The target is adenosylhomocysteinase: MNQPAVSAPTHVDYKVADITLADWGRREIRIAETEMPALMAIRARYRDSQPLAGARIAGCIHMTIQTAVLIETLIDLGASVRWSSCNIFSTQDHAAAAIAAAGIPVFAWKGETEEEFWWCIEQTVAGPDDWTPNLVLDDGGDLTALLHDQRPELLDAIHGISEETTTGVHRLLDMWRRARSRCRPSMSTTR

The starting binder is a nanobody, numbered sequentially along its chain: QVQLVETGGGLVQPGGSLRLSCAASGFDFDYFVMGWARQVPGKGLEWVSYIIAYNTAEYQSSVKGRFTISRDNAKSTVYLQMNSLKPEDTAVYYCARILIPFPEDFTRSSLAYWGQGTQVTVSS

Predicted complex (target, then binder):
């Protein structure tokens, strides 16, 4: 095969250590799904109703195989996501590669410098087509701190901030449902 | 063994339409970016369109509005609906599994796999 010439896309919307790890990461995610029945039950219960349609989630949580199952659960329920790790050493690079290879914005690798760490978090609070988050999943508070200290104008659109684990998806659903119902009182004259 | 098999090419007049299909096997199709590239005679390979695992699509500017990419995960198949075809769309069209999505520096190593291609010819 001759080396191809290709029109590049307008942006590169991920950064991981080694994208060629994606097949390995995918196999590990499939195994982890069999070990995480609570998240798989949430997918089965809610997939058809798309309860997270319109949610734009910025995540800063250890980028591990288990977190990849969480990310794909959120997307299966209708969310869009942008993700970074909350720790410079905690990323499993094959997990990050699998998420990137699925076309999901992820900015994480094992061994980030301090500057790279903050750069990755910055990538989660703004994206193409004026994407900004309306929900935040933040383990350790660094993403929340960045929003308050550097991007306070974004806070008005953020309906909730949570430290999500694999068991916290119901809390996120509840926050999103409440945010949506506050926007539309059913009768403006009878509240 | 990963296989990608393109079908649906042919000869069509300018302004016509074709629908390309790509049957995929040997990998976990649902979770990879799939795409179409084309080889114009005498030129390099160029991206036409990509579709990410969760159905968001991207298009080269010269085909946007005329071409539509889609996927059917139950059939492990990706499609390219090509409308308003022009002579410059004449090419061999390849289905690909993308290893490095959205590369600035597209090379052979950015693709995991290619099919054998299907010829599209747009001429009077």
């Amino acid at each position: 095969m001759n080396q191809p010439a290709v029109s590049a896309p307008t942006h590169v919307d991920y950064k991981v250590a080694d994208i060629t790890l994606a097949d390995w990461g995918r196999r590990e995610i499939r195994i982890a799904e069999t070990e995480m029945p609570a998240l798989m039950a949430i997918r089965a219960r809610y997939r058809d109703s798309q309860p997270l349609a319109g949610a734009r989630i910025a995540g800063c949580i250890h980028m591990t195989i288990q977190t990849a199952v969480l990310i794909e659960t959120l997307i299966d329920l209708g969310a869009s996501v942008r993700w970074s790790s909350c720790n410079i050493f905690s990323t499993q690079d094959h997990a990050a590669a699998a998420i990137a290879a699925a076309g999901i914005p992820v900015f994480a690798w094992k061994g980030e410098t301090e500057e790279e760490f903050w750069w990755c978090i910055e990538q989660t609070v703004a994206g193409p087509d004026d994407w900004t988050p309306n929900l935040v999943l933040d383990d350790g508070g660094d993403l929340t701190a960045l929003l308050h200290d550097q991007r306070p104008e974004l806070l008005d659109a953020i309906h909730g901030i949570s430290e999500e684990t694999t068991t916290g998806v119901h809390r996120l659903l509840d926050m999103w449902r409440r945010a949506r119902s506050r926007c539309r009182p059913s009768m403006s004259t009878t509240r | 063994q990963v296989q990608l098999v393109e079908t649906g090419g042919g000869l069509v007049q300018p302004g016509g339409s074709l629908r390309l299909s790509c049957a995929a096997s040997g990998f976990d199709f649902d979770y990879f970016v799939m795409g179409w590239a084309r080889q114009v005679p005498g030129k390099g390979l160029e991206w036409v369109s990509y579709i990410i695992a969760y159905n968001t699509a991207e298009y080269q500017s010269s085909v946007k509005g005329r071409f539509t990419i889609s996927r059917d995960n139950a059939k492990s198949t990706v499609y390219l609906q090509m409308n308003s075809l022009k002579p410059e769309d004449t090419a061999v069209y390849y289905c690909a599994r993308i290893l490095i999505p959205f590369p600035e520096d597209f090379t052979r190593s950015s693709l995991a796999y290619w099919g054998q291609g299907t010829q599209v010819t747009v001429s009077s």

Nothing here is measured in an experiment; the structures and the effects on binding are all computational predictions.

We begin with V33Y in the binder's CDR1, where the valine's backbone hydrogen-bonds to the backbone of target A101. The variant ranks far worse than the start, which remains the running best. It cannot be placed on the target with confidence, perhaps because a tyrosine ring has no room where the two backbones come so close.

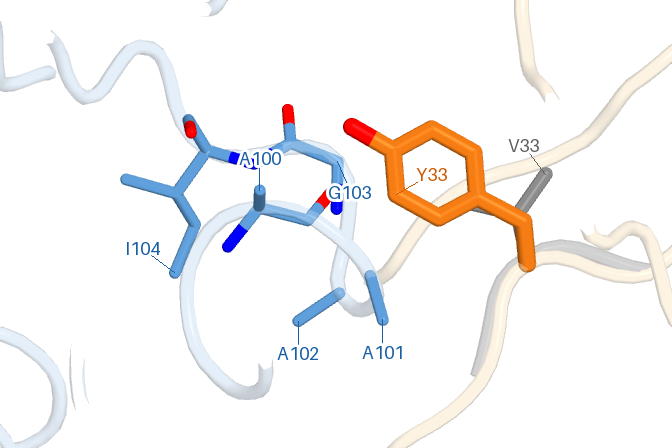
V33Y laid onto the starting pose, with the old side chain in gray, the new one in orange and target A100 through I104 in blue. Only one of the repeated predictions is pictured each time, with dashes for its possible hydrogen bonds; a bond that most other predictions lack is treated as absent in the text.

Now take E58Y in CDR2, where the glutamate has no steady contact with the target. This variant is predicted to bind far better and becomes the running best. The binder shifts, Y58 rests against target V6 and P9, and binder F102 gains contact with target A8. An aromatic ring probably suits this nonpolar loop better than a charged carboxylate does.

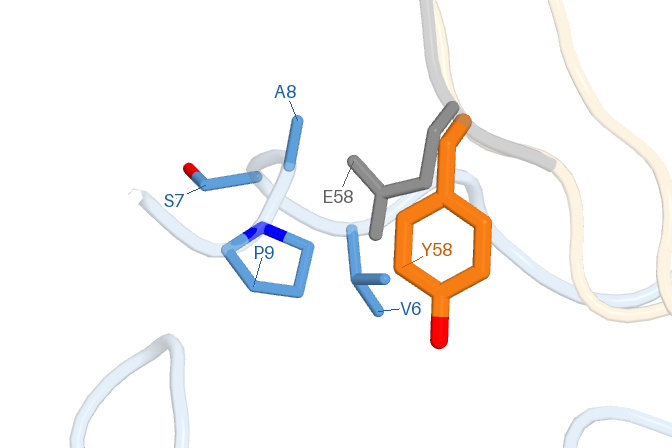
E58Y beside target V6, S7, A8 and P9.

On that background, we pair F32L with Y58S. Binder F32 lies against target A22, D23 and A101, and binder Y58 against target V6 and P9. Predicted binding is much weaker, and no reliable pose emerges. Both mutations remove an aromatic ring from the interface, so either could be responsible.

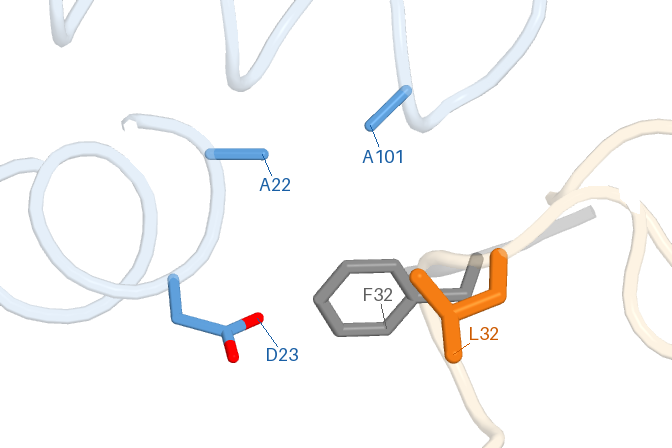
F32L with target A22, D23 and A101.

F32M changes only the CDR1 phenylalanine, the ring that meets target A22, D23 and A101. The result is a far poorer predicted binder. The methionine just grazes target R26, and the pose shifts. Binder V33, W47 and P101 gain contacts with target A102, P9 and A101, respectively. However, the hydrogen bonds from binder V33 to target A101 and from binder Y54 to target E72 disappear, as does the packing of binder A53 against target A102. A flexible chain apparently cannot seat the binder as the flat ring does.

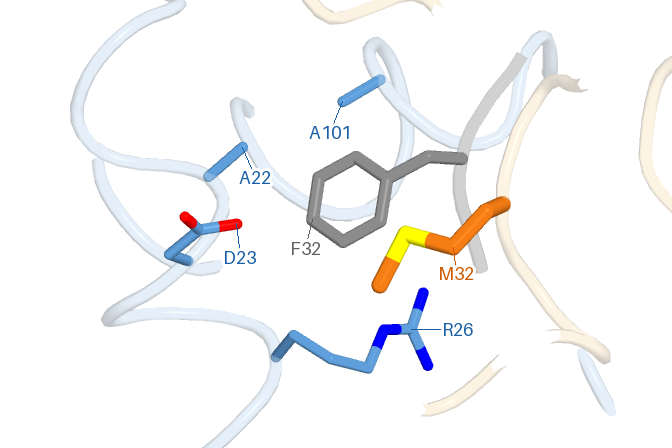
F32M with target A22, D23, R26 and A101.

Next come A53G and P101A together. Binder A53, in CDR2, nestles against target A102 and shares a backbone hydrogen bond with it, while binder P101, in CDR3, brushes target V12 and Y14. The pair ranks far worse than the running best and has no dependable placement. Both mutations could loosen their loops, though we cannot separate their effects.

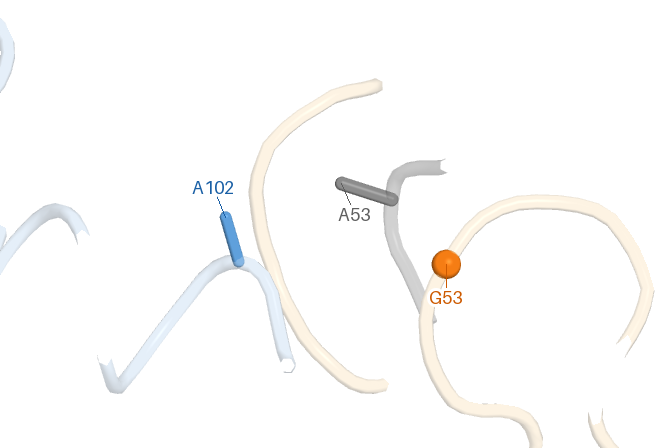
A53G next to target A102.

Another variant combines V33Y with Y54T. Binder V33 makes the backbone bond to target A101, and binder Y54 hydrogen-bonds to target E72 while lying against E72, I75 and I104. This combination is predicted to impair binding severely, and its position on the target is uncertain. Threonine is probably too short to replace the tyrosine, but V33Y already fares badly alone, so we learn little about Y54T itself.

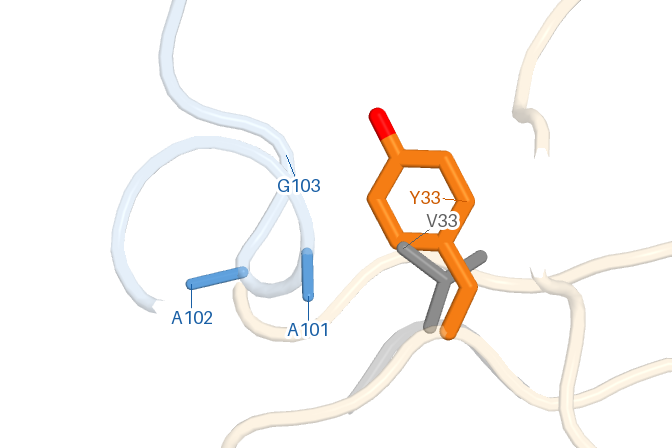
V33Y with target A101, A102 and G103.

What about A53V, at the alanine that touches target A102 and bonds to its backbone? It ranks far worse. Valine keeps both interactions, but the neighboring binder residue Y54 loses its hydrogen bond to target E72. The branched side chain may nudge that tyrosine out of line.

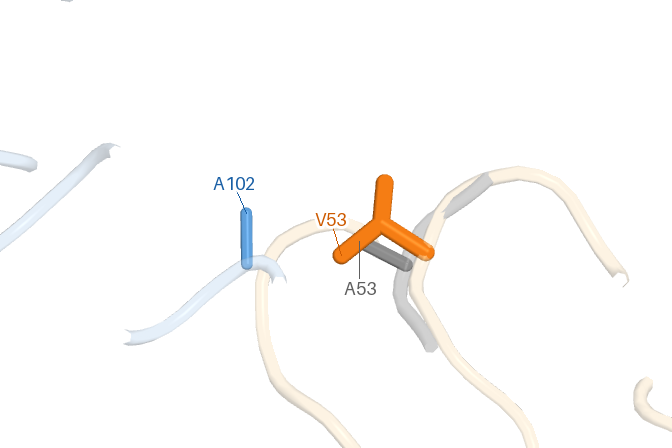
A53V next to target A102.

Still working from the E58Y design, we introduce Y31G and I100R. Binder Y31 leans on target R26 and R30, and binder I100 lightly contacts target V12 and Y14. The variant is a better predicted binder, so both mutations join the running best. G31 makes glancing contact with target R26, R30, A98, A101 and A102, and R100 with target Y14 and I19. Binder V33 now also presses against target A102, while binder F102 leaves target A8. Removing the ring may let CDR1 settle closer, and arginine may suit a partly exposed site, but neither mutation can be credited alone.

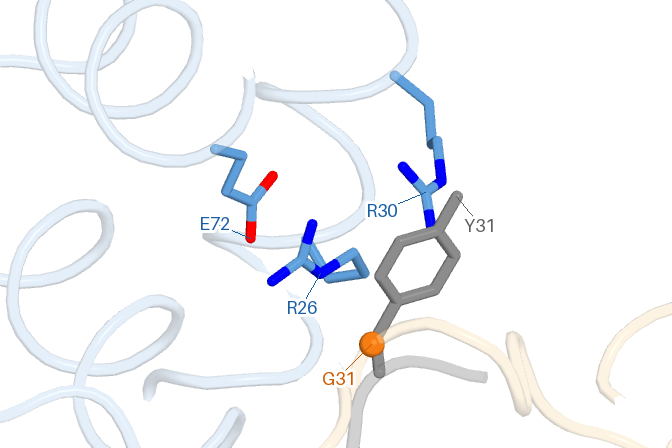
Y31G with target R26, R30 and E72.

From there, consider Y58W with P103Y. Binder Y58 now covers target V6, A8 and P9, and binder P103 skims target V12. Together the mutations are predicted to weaken binding. The pose moves, W58 finds no steady partner, Y103 only brushes target A8, and binder F102 loses its contact with target P9. The larger rings may fit poorly along this loop, with the share of each unknown.

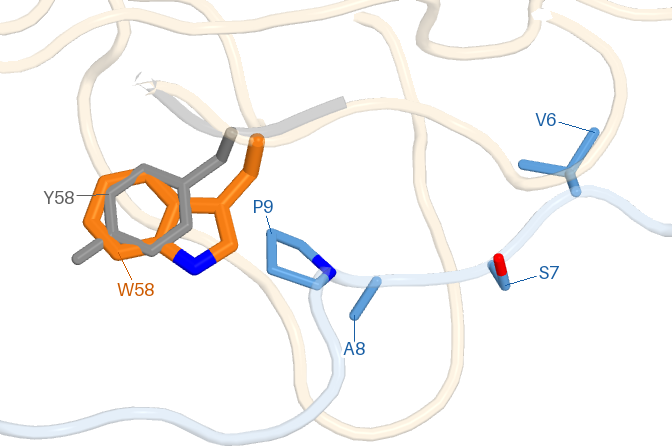
Y58W beside target V6, S7, A8 and P9.

A53L returns to the alanine that sits against target A102 and bonds to its backbone. This variant ranks worse than the running best. Leucine reaches target I75 and I104 instead, while binder Y54 loses contact with target E72 and I104, hydrogen bond included. As with valine, extra bulk here seems to come at the neighboring tyrosine's expense.

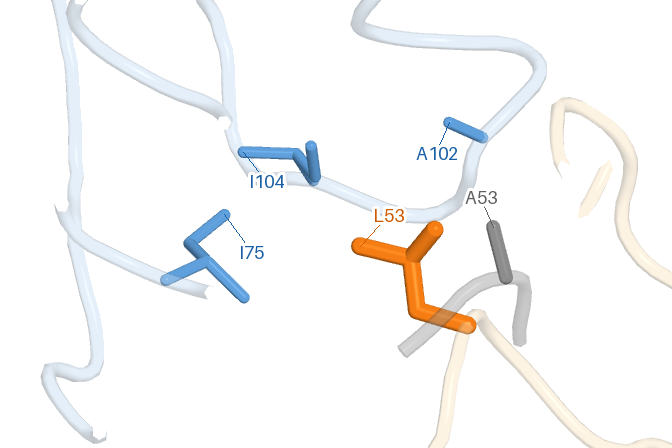
A53L with target I75, A102 and I104.

With Y58T, we replace only the ring that covers target V6, A8 and P9. The variant is predicted to bind worse. Threonine makes no lasting contact, and binder W47 and F102 come away from target A8 and P9, respectively. This suggests that the tyrosine both grips the loop and helps hold it against other binder residues.

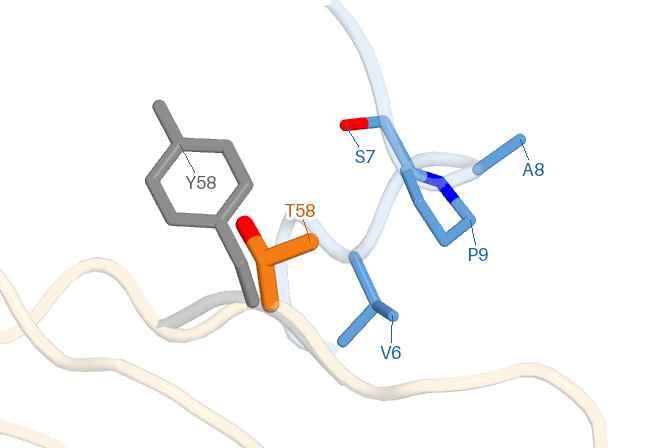
Y58T beside target V6, S7, A8 and P9.

Now G31D arrives with R97H. Binder G31 lightly touches target R26, R30, A98, A101 and A102, and binder R97 forms a salt bridge with target D23. The pair ranks far worse, with no trustworthy pose. Histidine is shorter than arginine and mostly uncharged, so it probably cannot keep the salt bridge. Aspartate might also crowd CDR1 despite the target arginines nearby, and either effect could dominate.

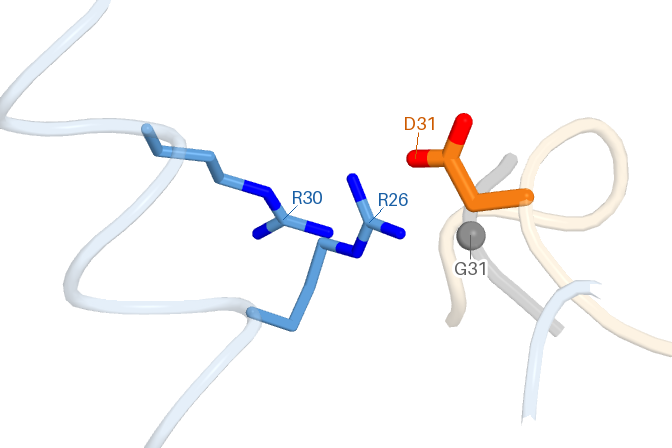
G31D with target R26 and R30.

In CDR2, I52T alters a residue that rests on target G103. The mutation is predicted to improve binding and is carried forward into the running best. Threonine rests on the same glycine, so the contacts do not explain the gain. A smaller, more polar side chain may simply be more comfortable beside exposed backbone.

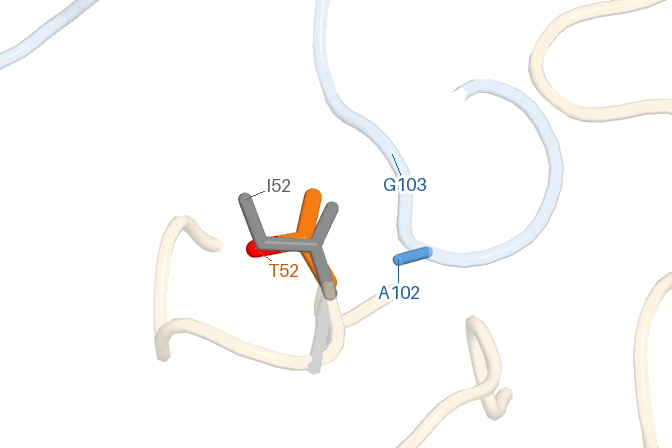
I52T with target A102 and G103.

To that design we add G31L and R100M. Binder G31 grazes target R26, R30, A98, A101 and A102, while binder R100 grazes target Y14 and I19. We get a much poorer predicted binder, whose placement is unresolved. Leucine may disturb a loop shape that glycine allows, or the lost charge at position 100 may matter; this variant cannot tell us which.

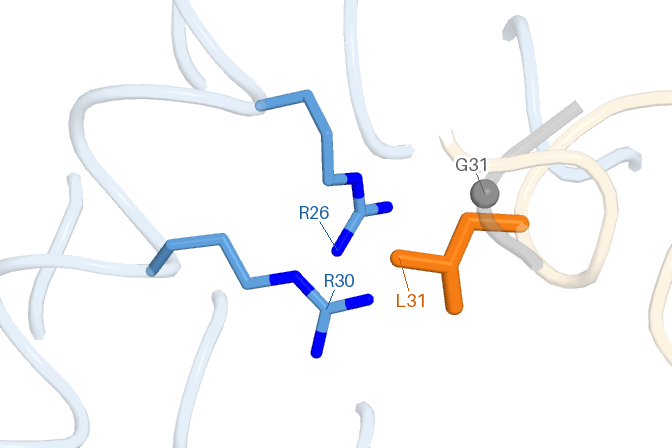
G31L with target R26 and R30.

F106Q changes a CDR3 residue that has no consistent contact with the target. It ranks worse than the running best. Glutamine has no such contact either, so the interface offers no explanation. Possibly the phenylalanine supports the shape of CDR3 from within the nanobody.

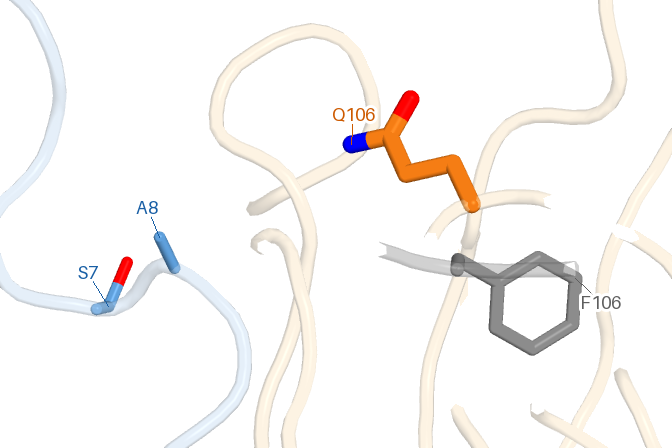
F106Q with target S7 and A8.

R100K exchanges the binder arginine that lightly touches target Y14 and I19. Predicted binding is essentially unchanged, and the running best keeps its arginine. Lysine makes the same faint contacts, which suggests that either long, positively charged side chain will serve.

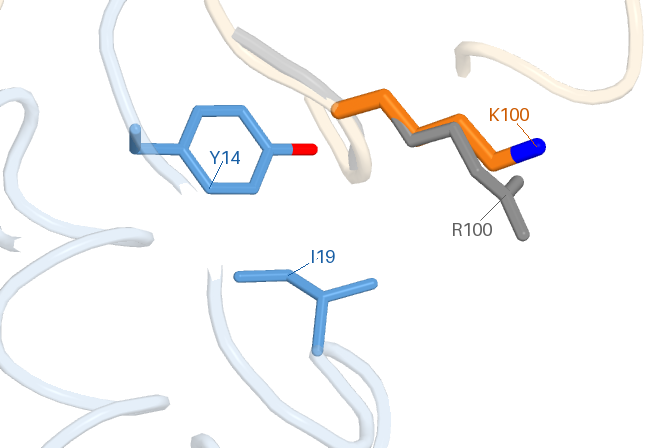
R100K with target Y14 and I19.

The best design overall carries Y31G, I52T, E58Y and I100R. It ranks far better than the start, and its interface is predicted with confidence.

Its sequence is: QVQLVETGGGLVQPGGSLRLSCAASGFDFDGFVMGWARQVPGKGLEWVSYITAYNTAYYQSSVKGRFTISRDNAKSTVYLQMNSLKPEDTAVYYCARILRPFPEDFTRSSLAYWGQGTQVTVSS

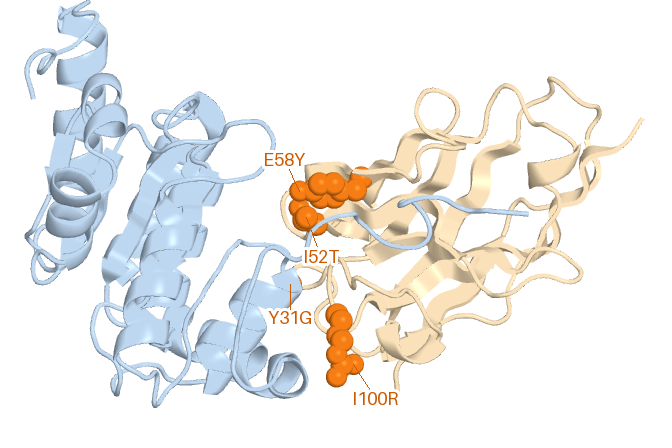
The whole final complex, with the target in pale blue, the binder in pale orange and the side chains that differ from the start as orange spheres.

So what does this target want from a binder? The predictions favor a close backbone fit, with binder V33 and A53 hydrogen-bonded to target A101 and A102. The side chains around that fit are best kept compact: valine rather than tyrosine at binder position 33, alanine rather than valine or leucine at 53, and threonine rather than isoleucine at 52, over target G103. Glycine at 31 and arginine at 100 are favored as a pair, and lysine does about as well at 100.

Around this center, the predictions favor particular aromatic rings. Binder F32 lies across target A22, D23, R26 and A101, and binder Y54 covers target I75 and I104 while hydrogen-bonding to E72. Tyrosine at binder position 58 brings the largest predicted gain, apparently through the target loop from V6 to P9, although in the final model the steady contacts there come from binder W47 and F102. Binder L99 and P101 add nonpolar contact with target I19 and Y14, and opposite charges pair binder D28 with target R30 and binder R97 with target D23. These supporting contacts are modelled, but no variant tests one alone.

The predictions argue against adding bulk at binder positions 33 and 53, giving up the rings at 32 and 58, or disturbing the hydrogen bond from binder Y54 to target E72. They also favor keeping binder F106, a reminder that a residue can matter without any steady contact with the target.